# A minibinder for a helical surface of a bAvd-like domain-containing protein

A surface that mixes hydrocarbon with charge asks two things of a binder: it must shield the greasy side chains from water, and it must leave the neighbouring charges either solvated or paired. The site on this bAvd-like domain-containing protein, from the Patescibacteria group, is of that kind. All structures and outcomes described here are computed predictions, not experimental results.

Target sequence: MEKEKPNKDSFQETPIIYHLSMLYENARQAIRSFPKHERYSLGEKIERLILESIELAVSANIATKYERENYLIRLGAKIDVLKIIFRLALGAKFIEFSKYLGTEKQLLELGKMTGGWLRFCRAHS

Starting binder, 65 residues: SIEELLKELKEIVEIDIEENPEKAEETVRTLGSILLEIAKAKGPKAVKLVKKRLKALMKEVKKAK

Folding the sequences together gives this model.
Amino acid sequence: MEKEKPNKDSFQETPIIYHLSMLYENARQAIRSFPKHERYSLGEKIERLILESIELAVSANIATKYERENYLIRLGAKIDVLKIIFRLALGAKFIEFSKYLGTEKQLLELGKMTGGWLRFCRAHS
Amino acid sequence: SIEELLKELKEIVEIDIEENPEKAEETVRTLGSILLEIAKAKGPKAVKLVKKRLKALMKEVKKAK
């Protein structure tokens, strides 16, 4: 049964979910270049973190105002962990510099979008 | 290409200036150093370009403080 959405004051979350999807595809491409052992360890960690981030973004979208802040804080934390992991991959030379820069830009933009949504949520709570 | 890498680095640094200005200087130093090593493999023309652009970018970072 379809329920009518109660209001239209939610922050626009579509860019976050779209950008997480793009990050997932780009990250999988980067992981193909990892040494085989690292694909099964660090690579799988990266993939899992991104999928979990998508789940959190979707959950934040459908959440009540009461619940949304918690989802956004958790999403921000996973984005921060991903930044650290990709920097480690760069230092270990698992990822090419140009690919790292593209990925880092995506993660920084995601951090900005998540932080903006969190600030909006807090200002309207 | 070196130009494209410089463009990407500048965009990253601009976000750092906006979101975490203390980090921006470290970003230029660390990622710029890697870019300079790549430029050395490409030849002296690339090195000259990268050094000029990194100096300008560092000046921008320090001005934003």

The target's helices present Leu90, Phe97, Tyr100, Leu101 and Leu108 among polar residues such as Arg87, Ser98, Glu104, Lys105 and Lys112. Helix 1 of the starting binder runs along the target from Phe97 to Lys112, while helix 2 gathers around Phe97. Each mutant is built on the incumbent, the best design so far, and judged against it.

## 1. E8L

If E8L is introduced into the binder, binding is predicted to weaken. Glu8, in binder helix 1, lies against target Leu101, whereas the mutant cannot be placed reliably on the target. Leucine seems a natural partner for leucine, but this position may need a polar tip. Glu8 stays.

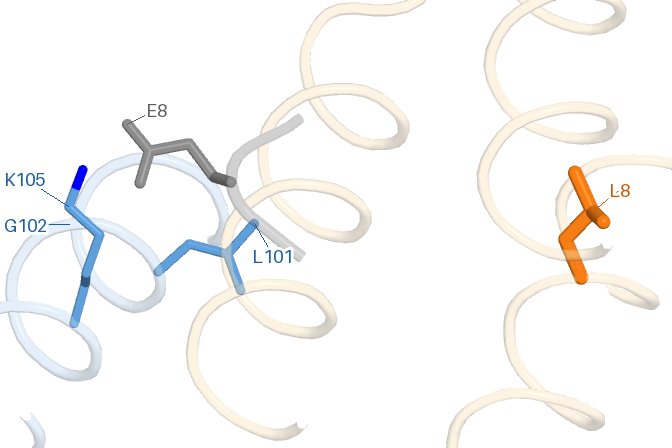
E8L overlaid on the earlier pose, with the old side chain gray, the new one orange, and target Leu101, Gly102 and Lys105 blue. Each close-up shows one of several predicted models, with close polar atoms joined by dashes; only those that persist from model to model count as bonds in the text.

## 2. E8L+L31A

In the presence of E8L+L31A, predicted binding appears diminished. Binder Leu31, in helix 2, covers target Phe97 and Tyr100, and alanine offers those rings much less surface. No dependable pose emerges, and the pair is dropped. Since E8L is unfavourable alone, we cannot say what L31A adds.

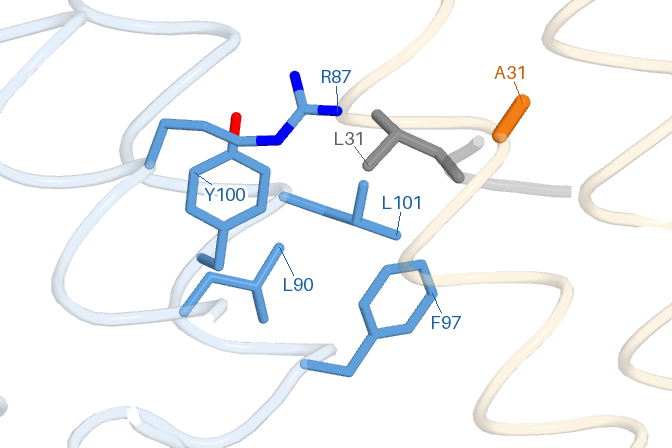
L31A overlaid on the earlier pose, near target Phe97, Tyr100 and Leu101.

## 3. I15W

The computed effect of I15W on binding, judged against the incumbent, is a reduction. Ile15 in binder helix 1 rests on target Leu108, but with tryptophan the docking becomes uncertain. The indole may be too bulky for the space between the helices. The starting design remains the incumbent.

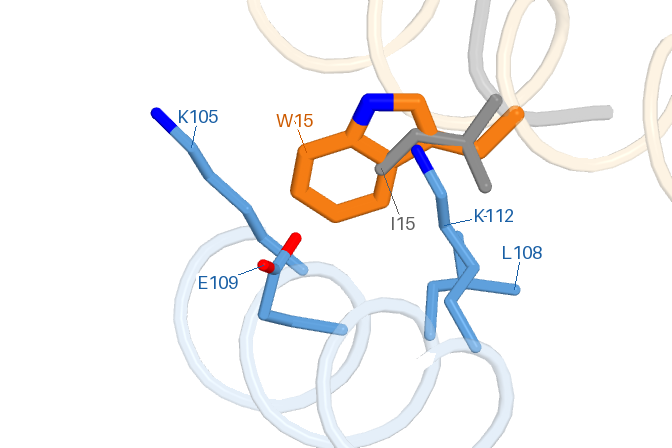
I15W with target Lys105, Leu108, Glu109 and Lys112.

## 4. E8Q

Engineered into the incumbent, E8Q tightens predicted binding. Binder Gln8 keeps the contact with target Leu101 and adds hydrogen bonds to the side chain and backbone of Ser98. An amide can donate hydrogen bonds where a carboxylate only accepts, which plausibly explains the gain, even though binder Leu5 loses touch with Leu101. E8Q is carried forward.

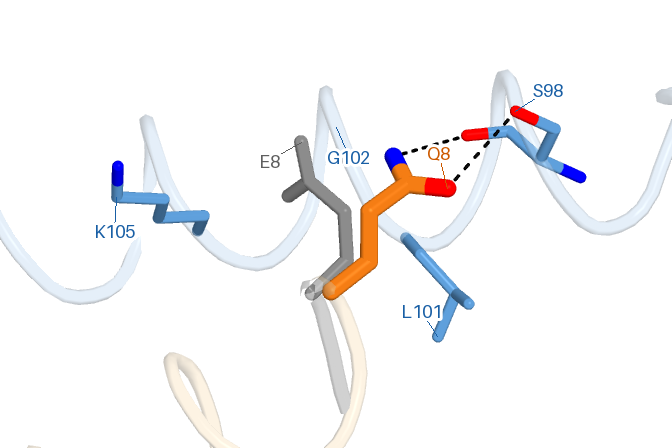
E8Q with target Ser98, Leu101, Gly102 and Lys105.

## 5. I38V

The I38V mutant is predicted to engage the target far less strongly than the incumbent does. Ile38 in binder helix 2 touches target Phe97, and removing a single carbon leaves no convincing pose. Valine may be too short to reach the ring. The mutation is discarded.

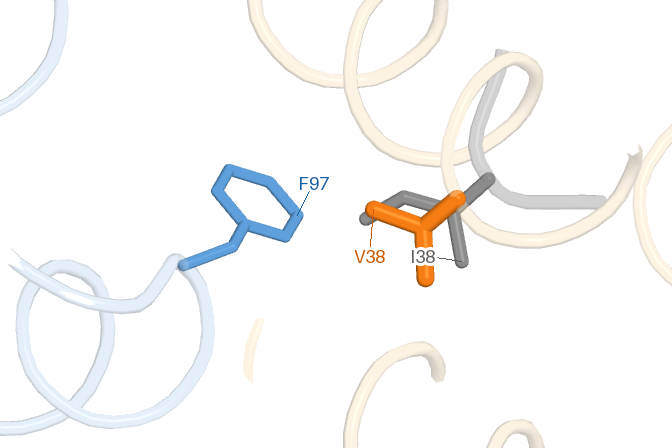
I38V beside target Phe97.

## 6. Q8H

With the incumbent as the baseline, Q8H sharply lowers predicted affinity. Binder Gln8 bonds to target Ser98 while leaning on Leu101; the histidine mutant has no well-defined placement. Histidine can also donate a hydrogen bond, so I suspect its rigid ring cannot reproduce glutamine's geometry. Gln8 stays.

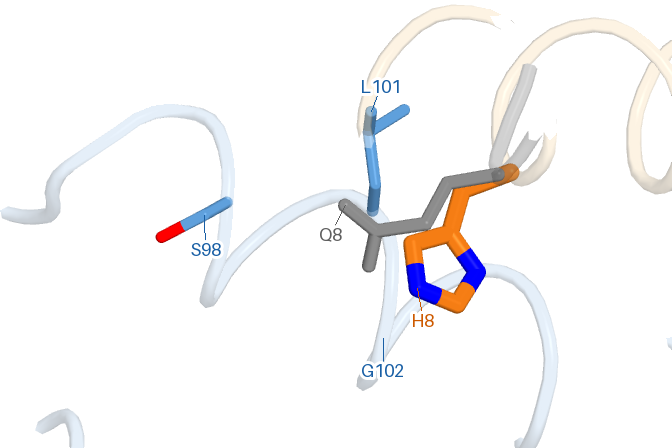
Q8H with target Ser98, Leu101 and Gly102.

## 7. S1G+Q8M

If S1G+Q8M is introduced, binding is expected to weaken greatly. Binder Ser1 has no lasting contact with the target, while methionine at position 8 lacks the amide that engages target Ser98. That makes Q8M the likelier cause, although the pose is unresolved and the mutations are not separated. Neither is kept.

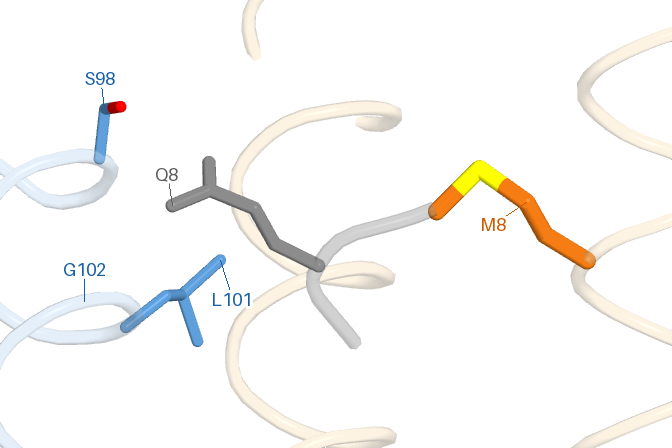
Q8M overlaid on the earlier pose, with target Ser98, Leu101 and Gly102.

## 8. I15H

In the presence of I15H, modelled binding appears greatly diminished. The aliphatic side chain on target Leu108 gives way to a polar ring, and the binder finds no trustworthy position. Together with I15W, this suggests that rings fit poorly here. The incumbent stands.

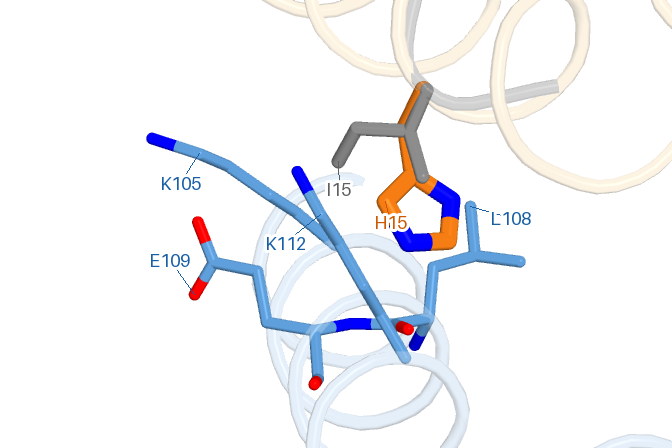
I15H overlaid on the earlier pose, with target Lys105, Leu108, Glu109 and Lys112.

## 9. L31K

The predicted effect of L31K is a reduction in binding. Binder Lys31 keeps target Tyr100 and reaches Leu101 and Glu104, but gives up Phe97, and binder Ile34 parts from target Leu90. The new contacts probably do not repay the lost packing and the cost of bringing a charge into a greasy patch. Leu31 is retained.

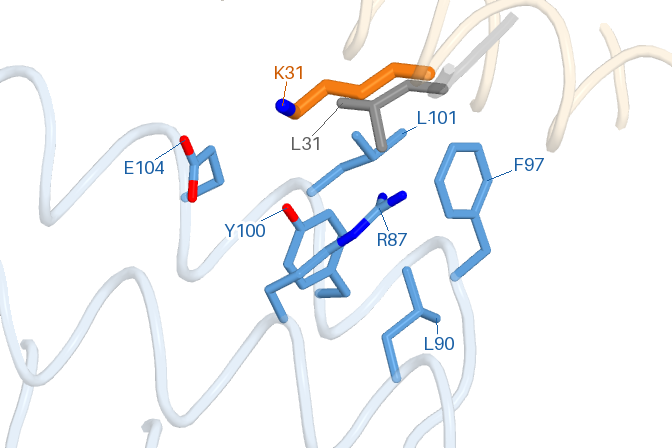
L31K among target Leu90, Phe97, Tyr100, Leu101 and Glu104.

## 10. I15L

Built into the incumbent, I15L tightens modelled binding. Binder Leu15 holds target Leu108, as isoleucine does, and also lies against Lys105. Moving the branch one carbon outward seems to fit the same hydrocarbon volume better to this surface. I15L joins E8Q.

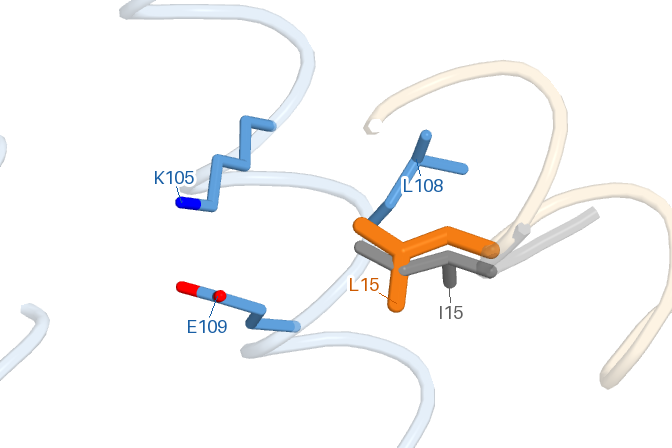
I15L with target Lys105, Leu108 and Glu109.

## 11. D16Q

The D16Q mutant is predicted to engage the target more strongly than the incumbent does. Asp16 in binder helix 1 only grazes target Leu108, whereas the longer, neutral glutamine settles against it. That apparently outweighs the loss of the salt bridge from binder Lys23 to target Glu104. D16Q is kept.

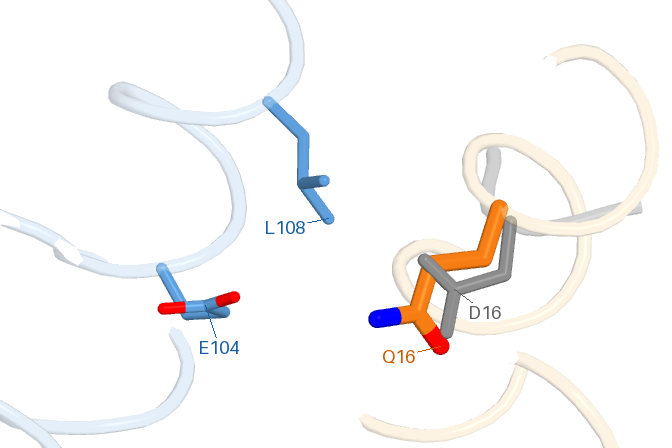
D16Q with target Glu104 and Leu108.

## 12. L35I

Relative to the incumbent, L35I lowers computed affinity by a large margin. Leu35 in binder helix 2 sits on target Phe97, but Ile35 makes no persistent contact and the binder shifts. Its Gln8 loses the target's Ser98 backbone, Ile34 loses Leu90, and Ile38 loses Phe97. Branching next to the backbone may keep this helix from seating properly. Leu35 stays.

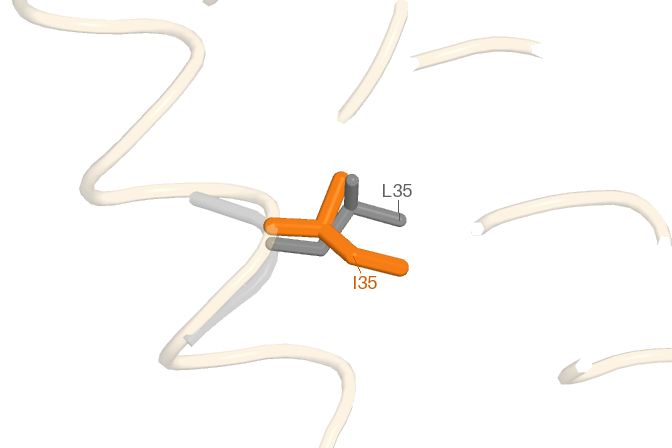
L35I, with the old binder superimposed on the new pose.

## 13. T30S+I38K

If T30S+I38K is introduced, binding is predicted to improve. In binder helix 2, Thr30 merely brushes target Arg87, while Ser30 hydrogen-bonds to it. Binder Lys38 preserves the contact with target Phe97, presumably because its methylenes have the reach that valine lacks. Either mutation could supply the gain, and both go forward.

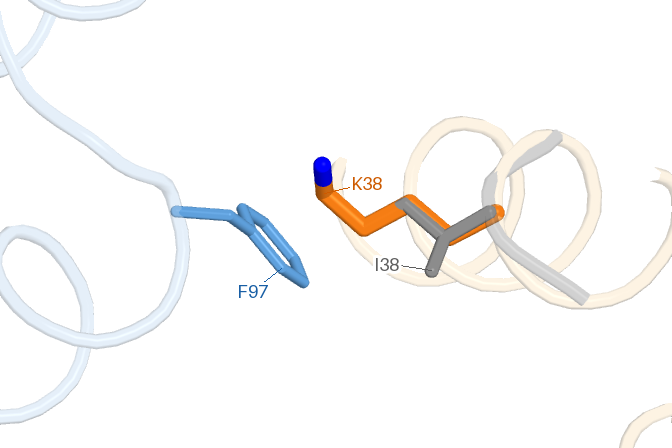
I38K beside target Phe97.

## 14. L5I+I34V

With L5I+I34V present, predicted binding appears much diminished. Both binder positions still touch target Phe97, but Ile5 in helix 1 no longer meets Ser98, and Val34 in helix 2 no longer meets Leu90. Thinner packing around the ring is a reasonable explanation, though the blame cannot be apportioned. Both are dropped.

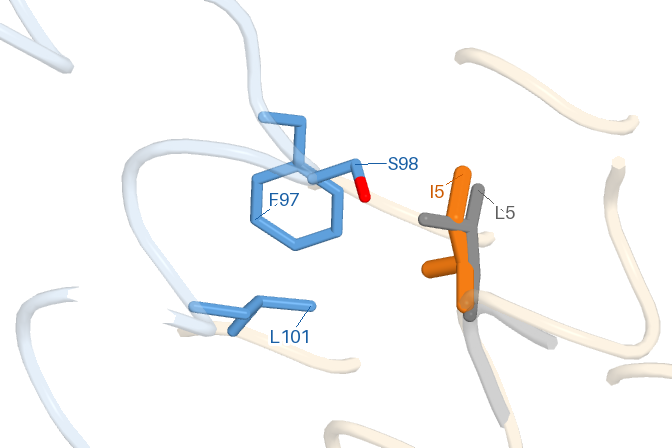
L5I with target Phe97, Ser98 and Leu101.

## 15. I12V+T27S+K52R

The computed effect of I12V+T27S+K52R on binding is an improvement. Val12 in binder helix 1 retains target Leu101, Glu104 and Lys105 but releases Leu108. Binder positions 27 and 52, in helices 2 and 3, have no stable target contact before or after.

Elsewhere, binder Leu15 firms up its contact with target Lys105, and binder Glu19 gains a salt bridge to target Lys83 while approaching the like-charged Asp80. A smaller residue at 12 may let helix 1 settle differently, but no mutation is isolated here. All three are carried forward.

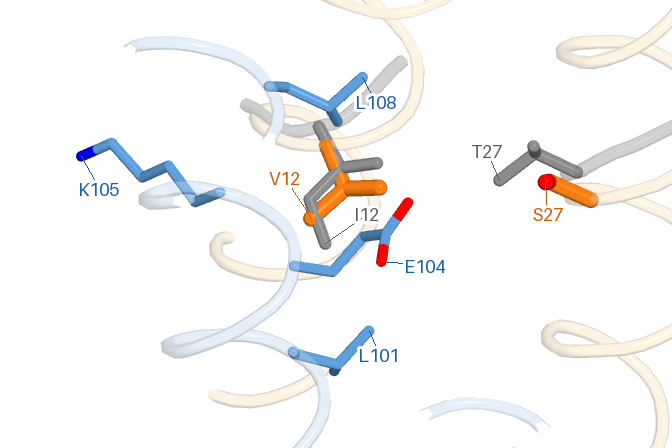
I12V and T27S with target Leu101, Glu104, Lys105 and Leu108.

## 16. V12I+L31D

Engineered into the incumbent, V12I+L31D loosens predicted binding. Binder Ile12 regains target Leu108. Binder Asp31 keeps target Phe97 and forms a salt bridge with Arg87, but abandons Tyr100. Meanwhile binder Leu15 and Leu35 lose target Lys105 and Phe97, respectively. As with L31K, a charge at 31 may cost more than it earns, though V12I could contribute too. Neither is kept.

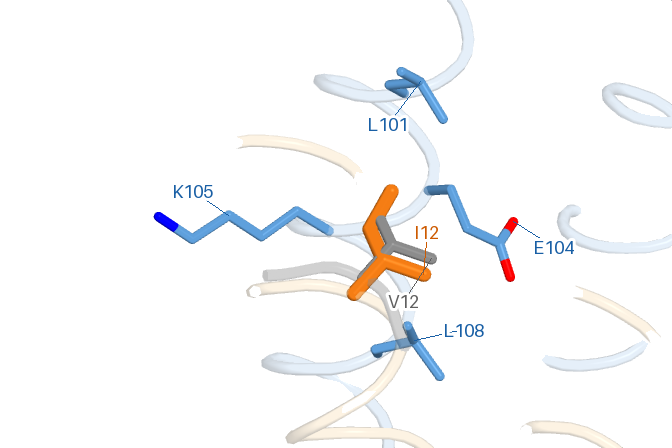
V12I with target Leu101, Glu104, Lys105 and Leu108.

## The resulting design and what the target wants

The best design is mutant 15, which carries E8Q+I12V+I15L+D16Q+T27S+T30S+I38K+K52R. It is predicted to bind far better than the starting design, and its interface is modelled with confidence.

Final sequence: SIEELLKQLKEVVELQIEENPEKAEESVRSLGSILLEKAKAKGPKAVKLVKRRLKALMKEVKKAK

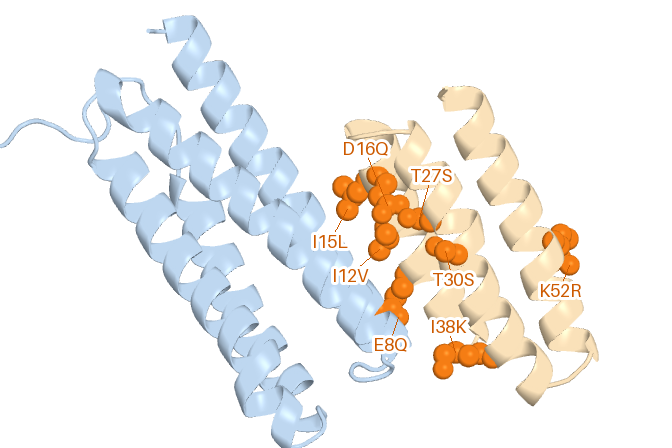
The final complex, with the target pale blue, the binder pale orange, and side chains that differ from the start as orange spheres.

The predictions favour a binder that surrounds target Phe97 with hydrocarbon, using Leu5, Leu31, Ile34, Leu35 and a side chain at 38 with enough reach, such as isoleucine or lysine. Along helix 1 they favour glutamine at 8 to bond with target Ser98, leucine at 15 against Lys105 and Leu108, and glutamine at 16 against Leu108. An aliphatic residue at 12 covers target Leu101, and binder Glu11, Glu18 and Glu19 pair with target Lys105, Lys112 and Lys83, although these glutamates are never mutated. Val12, Ser27, Ser30, Lys38 and Arg52 are supported only in combination, and the bond from Ser30 to target Arg87 is not a steady feature of the final model.

The predictions disfavour leucine, histidine and probably methionine at binder position 8, rings at 15, a charge at 31, isoleucine at 35 and valine at 38. Around target Phe97, shape appears to matter as much as greasiness, since even a conservative swap between aliphatic side chains can cost much of the predicted affinity.